Biochemist: The target is acyl carrier protein from Mycoplasmopsis: MDRNKIKDIVVARLEKISKKKITPESSLEELKIDSLSLAELIYETELEFKIRIEDEALLKIKTVNNVIDTILNAKKN

The starting nanobody, numbered sequentially, is: EVQLVESGGGLVQPGGSLRLSCAASGFFFSVYTIAWFRQAPGKEREGVSGIMVHLGTTYYADSVKGRFTISSDNAKNTVYLQMNSLRPEDTAVYYCARDGRRYDEEFSEDNMEYWGKGTLVTVSS

Computed backbone of the complex, before any changes:
């Protein structure tokens, strides 16, 4: 899966949640995306891409770019 | 490192109340199930209550229904057990535990992978 495809999916999902225009540099905290909303995004993403994201990587997520890179680097199931 | 730290235990009279806290760290809190277990001296450990943080779904053992309330504060990565109308038979060490699976929809002791060290609750006149 190329990074631009992942970016488009993540941005679309986060825009739906936050109801704000998002760039890859956007901070999840500034967008007021809480941990439950992020949990739902991660759940859907792991199912769709058949991946497992490690807790260490999840804890480091602060920006939209972090979400994209985390998905790109995750272990395939 | 996954850590679960229980607090809030103590000595209380029958009919009294206590609130236990389980402070969690080292994992992404909102995708797991957190549960309380207790073990009285000479008895097997038993399930008390649990919360599927990702769903908000709660479970209570029959012996505590109506008296205990489990809740979570996701911003603080903390689970609470409010214990009301305490009885001498509630005396036990209370343990906080985390399910090894994300998004689990079943409460089972066999699924608990991480355990706290426990907090002692004594209900005595």
């Amino acid at each position: 899966m190329d990074r631009n495809k992942i970016k488009d999916i993540v941005v679309a999902r986060l825009e739906k949640i936050s109801k704000k225009k998002i760039t890859p540099e956007s901070s999840l905290e500034e967008l007021k995306i809480d941990s439950l909303s992020l949990a739902e995004l991660i759940y859907e993403t792991e199912l769709e891409f058949k991946i497992r994201i490690e807790d260490e990587a999840l804890l480091k997520i602060k920006t939209v770019n972090n979400v994209i890179d985390t998905i790109l680097n995750a272990k395939k199931n | 490192e996954v850590q679960l730290v229980e607090s809030g235990g103590g000595l209380v009279q029958p009919g009294g109340s206590l609130r236990l806290s389980c402070a969690a760290s080292g994992f992404f809190f909102s995708v797991y199930t957190i549960a309380w277990f207790r073990q009285a001296p000479g008895k097997e450990r038993e399930g008390v209550s649990g919360i599927m943080v990702h769903l908000g779904t709660t479970y209570y053992a029959d012996s505590v229904k109506g008296r205990f309330t489990i809740s979570s504060d996701n911003a603080k990565n903390t689970v609470y057990l409010q214990m009301n109308s305490l009885r001498p038979e509630d005396t036990a060490v209370y343990y906080c535990a985390r399910d090894g699976r994300r998004y689990d929809e079943e409460f089972s002791e066999d699924n608990m992978e991480y355990w706290g060290k426990g907090t002692l609750v004594t209900v005595s006149s």

Structural biologist: All structures and binding effects here are predictions; no binder has been made or tested.

Biochemist: Say what the binder mutations Val31Ile/Tyr32Ile/Tyr103Gly do to the predicted interaction.

Structural biologist: They loosen it greatly, leaving no reliable pose. Originally, CDR1's Val31 rests on target Ala39 and Tyr32 hydrogen-bonds to target Asp55, while CDR3's Tyr103 lies against target Tyr43. Removing both rings may cost too much contact, but no mutation is isolated.

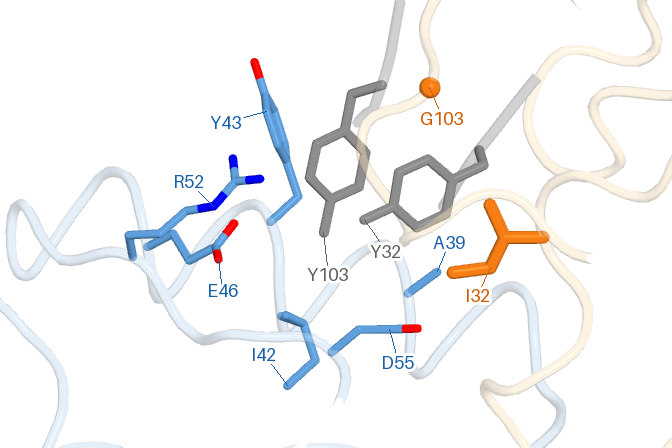
Tyr103Gly and Tyr32Ile near target Tyr43 and Asp55, with old side chains gray, new ones orange and target residues blue. In every panel, a dashed line is a polar contact in that particular model; the text counts only contacts that most of the models share.

Biochemist: Could Gly26Lys/Arg98Trp/Arg102Met give a tighter hold?

Structural biologist: No, the predicted hold is far looser, with no dependable pose. CDR1's Gly26 only grazes the target, but both CDR3 arginines form salt bridges to target Asp55, and Arg102 also reaches target Glu46. Neutral replacements cannot pair with those acids, a plausible cause.

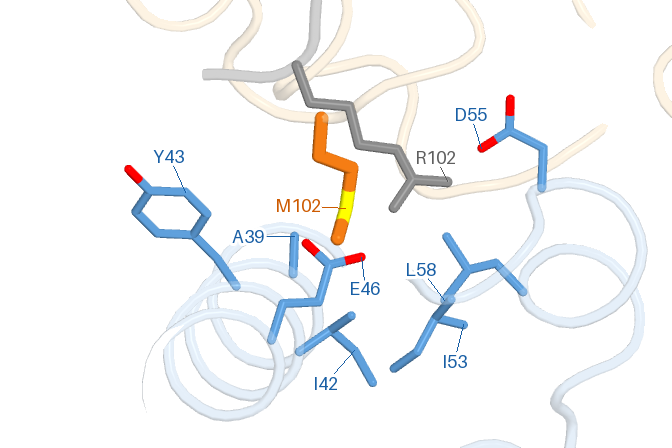
Arg102Met near target Glu46, Ile53 and Asp55.

Biochemist: Tell me if Tyr103Asp compromises binding.

Structural biologist: No, predicted binding is about the same. The aspartate merely brushes target Leu47, and the pose shifts. Binder Arg102 loses its salt bridges, while Val31 gains target Ile42 and His54 gains target Ala39 and Tyr43, perhaps compensating. The starting design remains the baseline.

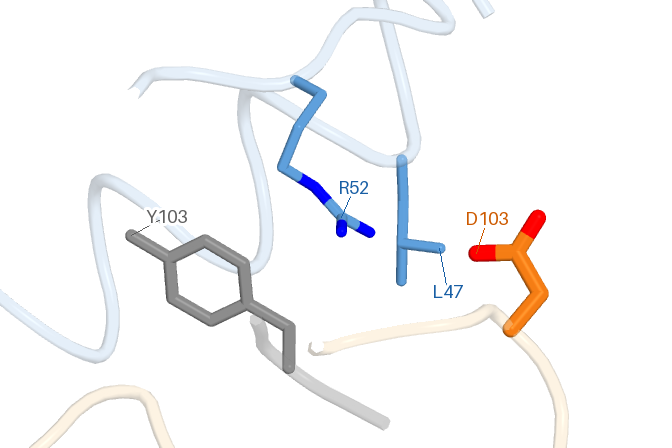
Tyr103Asp near target Leu47 and Arg52, with the old binder laid onto the new pose.

Biochemist: Say whether His54Leu hurts or helps.

Structural biologist: It helps predicted binding and becomes the baseline. This CDR2 histidine hardly reaches target Leu36, whereas leucine packs against Leu36, Ala39, Glu40 and Tyr43. A nonpolar side chain seems to suit that largely greasy helix face. Binder Leu55 also gains target Tyr43, and Tyr103 hydrogen-bonds to target Glu46, although Ser30 loses its bond to target Ser35.

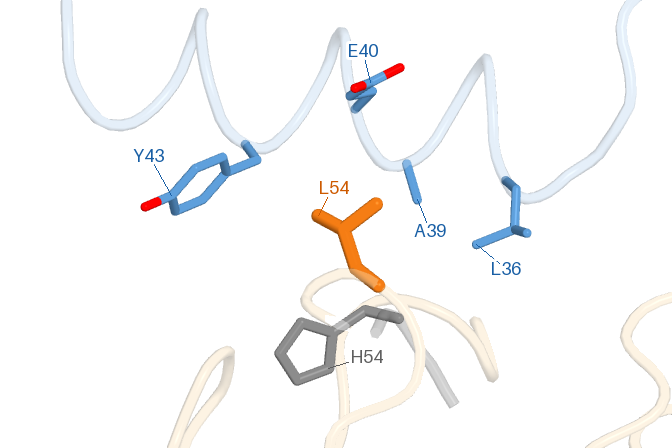
His54Leu beside target Leu36, Ala39, Glu40 and Tyr43.

Biochemist: What does Ser30Ala/Val53Ile/Arg102Lys do to the interaction?

Structural biologist: It tightens the modelled interaction, and all three carry forward. CDR1's Ala30 packs on target Leu36, which serine only skimmed, while CDR2's Ile53 makes no lasting contact. Lys102 keeps arginine's bonds to target Glu46 and the Ile53 backbone, losing the Asp55 bridge but escaping the like charge of target Arg52. Better packing or less repulsion could be responsible.

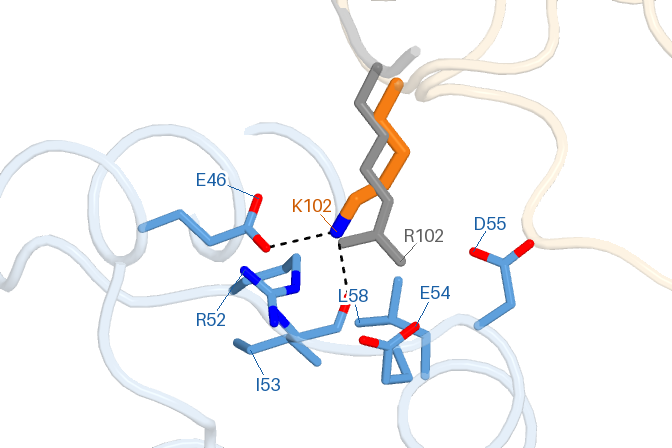
Arg102Lys near target Glu46, Arg52, Ile53 and Asp55.

Biochemist: Could Tyr103Phe tighten the hold?

Structural biologist: No, the predicted hold is looser. Tyrosine packs on target Tyr43 and Glu46 and hydrogen-bonds to the latter; phenylalanine barely reaches Glu46 and Leu47. The hydroxyl probably secures the ring in this pose, although the starting design, which lacks that bond, tolerates aspartate.

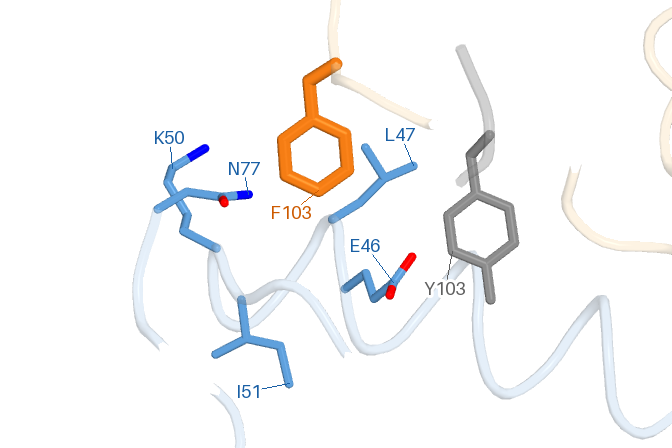
Tyr103Phe near target Glu46 and Leu47, with the old binder laid onto the new pose.

Biochemist: Does Arg101Glu/Tyr103Phe/Phe107Leu compromise binding?

Structural biologist: Yes, severely in the prediction, and no convincing pose emerges. Tyr103's bond to target Glu46 cannot form, but its CDR3 neighbors Arg101 and Phe107 have no steady contacts to lose. The contacts don't explain the extra damage; an added acid near an acidic surface might.

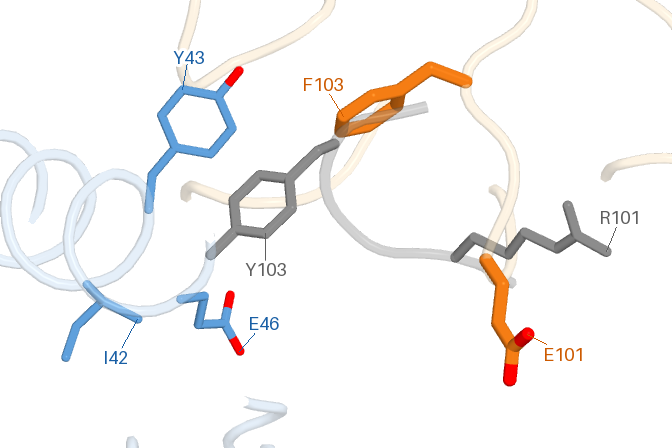
Tyr103Phe and Arg101Glu near target Tyr43 and Glu46, with the variant laid onto the earlier pose.

Biochemist: Does Phe27Tyr/Phe28Pro/Tyr32Trp hurt or help?

Structural biologist: It hurts predicted binding badly. CDR1's Phe28 spans target Ser35, Leu38, Ala39 and Leu58; proline keeps only Leu38. Tyr27, marginal as phenylalanine, bonds to the target's Ile33 backbone, and Trp32 trades a hydrogen bond to target Asp55 for packing on Leu58. Binder Tyr103 also loses target Glu46. The new contacts apparently cannot cover the losses.

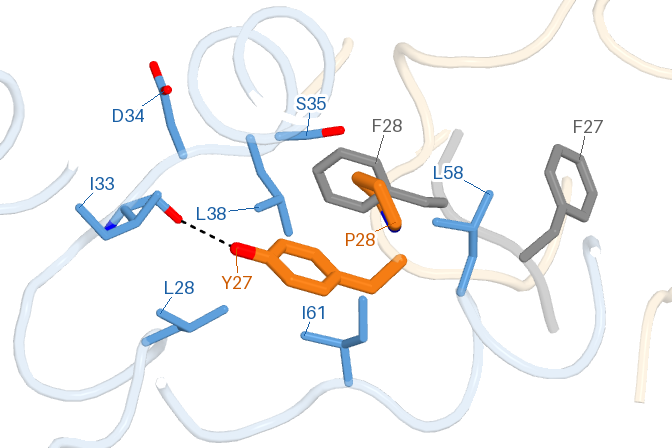
Phe28Pro and Phe27Tyr near target Ile33, Leu38 and Leu58, with the old binder laid onto the new pose.

Biochemist: Say what Glu105Val does to the interaction.

Structural biologist: Nothing notable; the predicted interaction holds. Neither side chain at this CDR3 position steadily touches the target, and the baseline keeps glutamate.

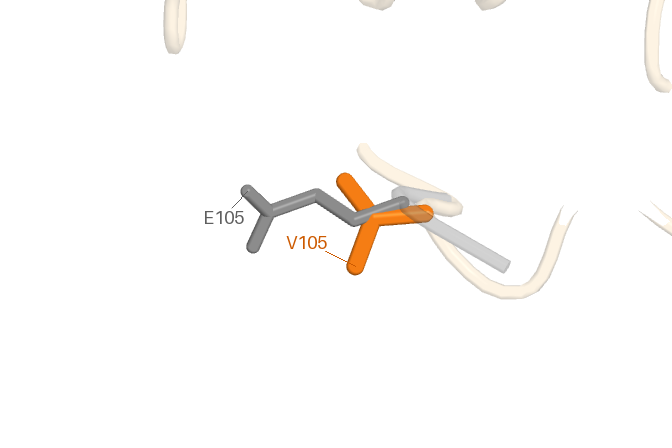
Glu105Val, with no target residue close enough to be drawn.

Biochemist: Could Phe28Ile give a tighter hold?

Structural biologist: No, a far looser one is predicted. Isoleucine keeps target Leu38 and Leu58 and adds Ile42, but gives up Ser35 and Ala39, and binder Tyr103 stops packing on target Glu46. Being hydrophobic seems insufficient here; a broad, flat ring probably fits better.

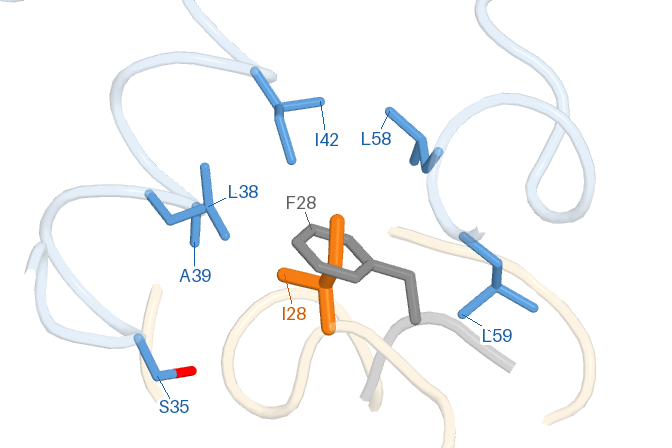
Phe28Ile among target Ser35, Leu38, Ala39, Ile42 and Leu58.

Biochemist: Tell me if Phe28Tyr/Tyr32Phe/Leu54Val compromises binding.

Structural biologist: It doesn't; predicted binding is much stronger, making this the baseline. Tyr28 keeps the ring's contacts, adds target Leu59 and hydrogen-bonds to the target's Ser35 backbone. Phe32 still packs on target Asp55, without the hydrogen bond, and Val54 retains leucine's contacts except target Leu36. Binder Arg101 now forms a salt bridge to Asp55, though binder Glu113 also approaches that acid. No single mutation can take the credit.

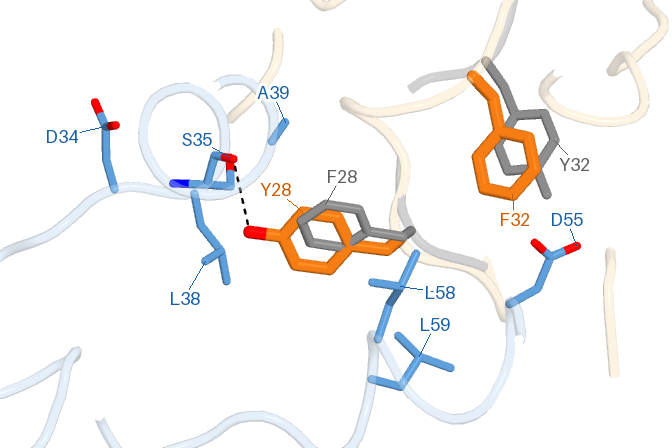
Phe28Tyr and Tyr32Phe near target Ser35, Leu38, Asp55 and Leu59.

Biochemist: Say whether Arg101Asp hurts or helps.

Structural biologist: It hurts, by prediction. In this baseline, Arg101 bridges target Glu46 and Asp55, bonds to the target's Ile53 backbone and lies against Arg52 despite their like charges. Aspartate holds none of these, presumably because it is short and repelled by both acids.

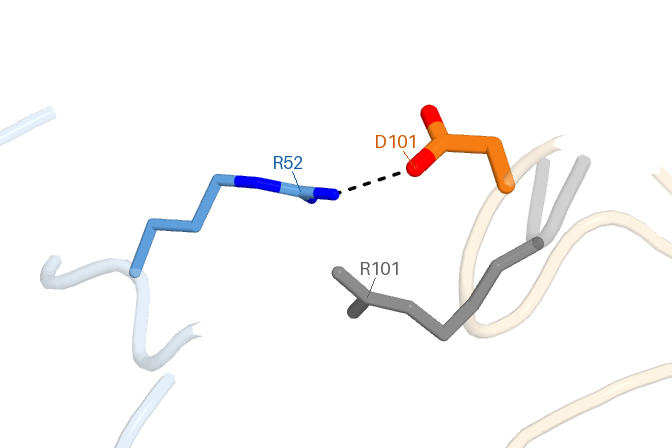
Arg101Asp near target Arg52, with the old binder laid onto the new pose.

Biochemist: What does Tyr28Phe/Gly100Lys/Arg101Gln do to the interaction?

Structural biologist: It loosens the computed interaction. Phe28 keeps its packing but lacks the bond to target Ser35. In CDR3, Lys100 loses glycine's backbone bond to target Arg52, Gln101 loses arginine's whole network, and Arg98 releases target Asp55. Binder Lys102 picks up target Glu46, apparently too little compensation.

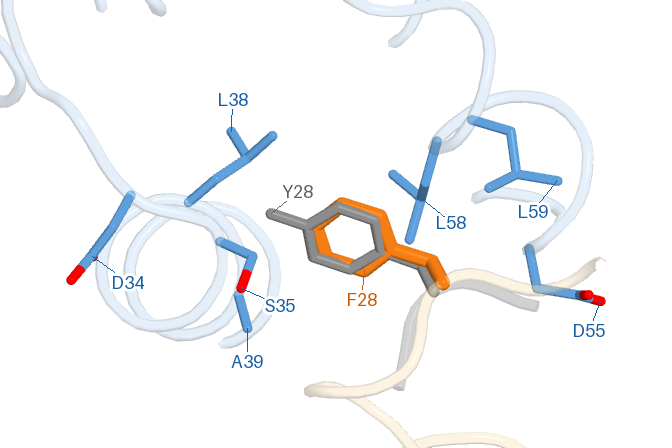
Tyr28Phe near target Ser35, Leu38 and Leu58.

Biochemist: Could Tyr28Phe/Phe32Tyr/Arg101Pro tighten the hold?

Structural biologist: No, the modelled hold is far looser, without a trustworthy pose. Both rings revert to residues that work in earlier baselines, so suspicion falls on proline, which cannot bridge target Glu46 and Asp55 and may distort CDR3.

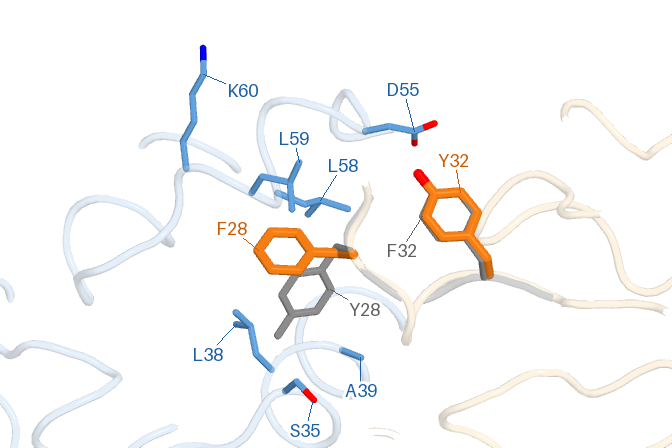
Tyr28Phe and Phe32Tyr near target Ser35 and Asp55, with the variant laid onto the earlier pose.

Biochemist: Does Ala30Val/Leu55Gly/Tyr103Leu compromise binding?

Structural biologist: Yes, predicted binding suffers greatly. Val30 adds target Ser35 and Ala39 to alanine's Leu36 contact, but Gly55 abandons target Tyr43. Leu103 packs on target Tyr43 and Leu47 yet loses Glu46. Those losses may outweigh the extra packing.

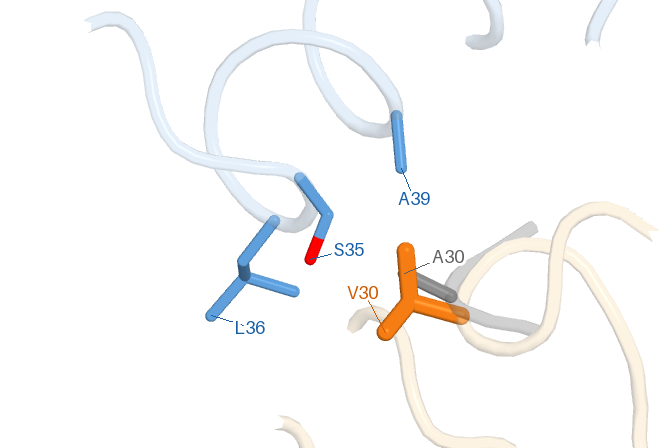
Ala30Val beside target Ser35, Leu36 and Ala39.

Biochemist: Does Tyr28Phe alone hurt or help?

Structural biologist: Neither, in the prediction, so the baseline stays. Phenylalanine loses target Leu59 and the Ser35 hydrogen bond but still covers Ser35, Leu38, Ala39 and Leu58. The ring thus seems to matter more than the hydroxyl, suggesting the earlier large gain owes more to Tyr32Phe, Leu54Val or both.

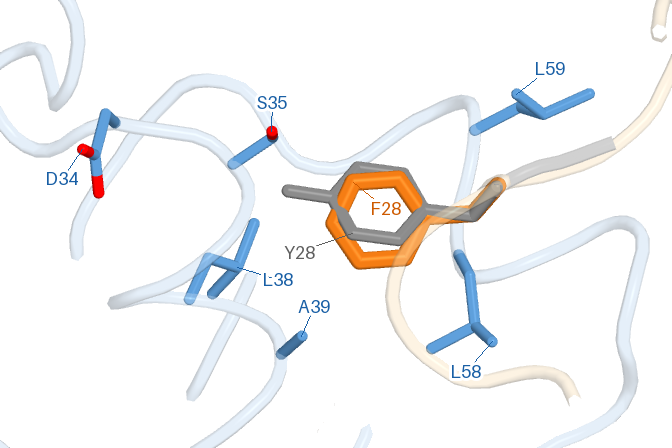
Tyr28Phe among target Ser35, Leu38, Ala39, Leu58 and Leu59.

Biochemist: Which design is best overall?

Structural biologist: The one carrying Phe28Tyr/Ser30Ala/Tyr32Phe/Val53Ile/His54Val/Arg102Lys, which has a confidently modelled interface and is predicted to bind far better than the start: EVQLVESGGGLVQPGGSLRLSCAASGFYFAVFTIAWFRQAPGKEREGVSGIMIVLGTTYYADSVKGRFTISSDNAKNTVYLQMNSLRPEDTAVYYCARDGRKYDEEFSEDNMEYWGKGTLVTVSS

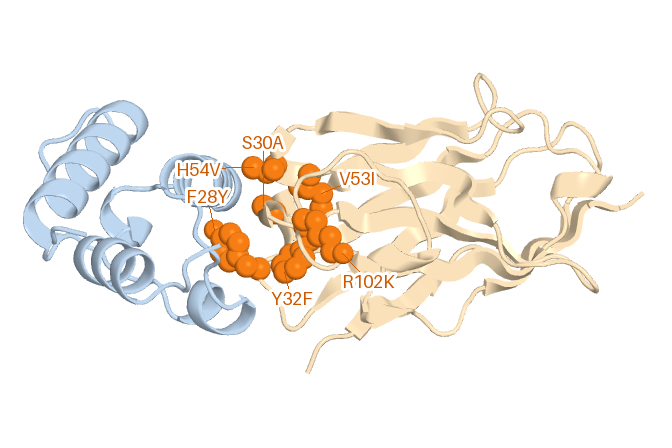
The whole final complex, with the target pale blue, the binder pale orange and side chains that differ from the start as orange spheres.

Biochemist: What does this target want from a binder?

Structural biologist: The predictions favor an aromatic ring at binder position 28, against target Ser35, Leu38, Ala39 and Leu58, and a nonpolar residue at 54, against target Ala39, Glu40 and Tyr43. Ala30, Val31, Phe32 and Leu55 supply surrounding packing, though their separate contributions are uncertain. CDR3 does best with positive charge facing target Glu46 and Asp55, finally supplied by Arg98 and Arg101, and with Tyr103 hydrogen-bonding to Glu46. The predictions argue against replacing the ring at 28 with isoleucine or proline, removing the charge at 101, or dropping Tyr103's hydroxyl once it engages Glu46.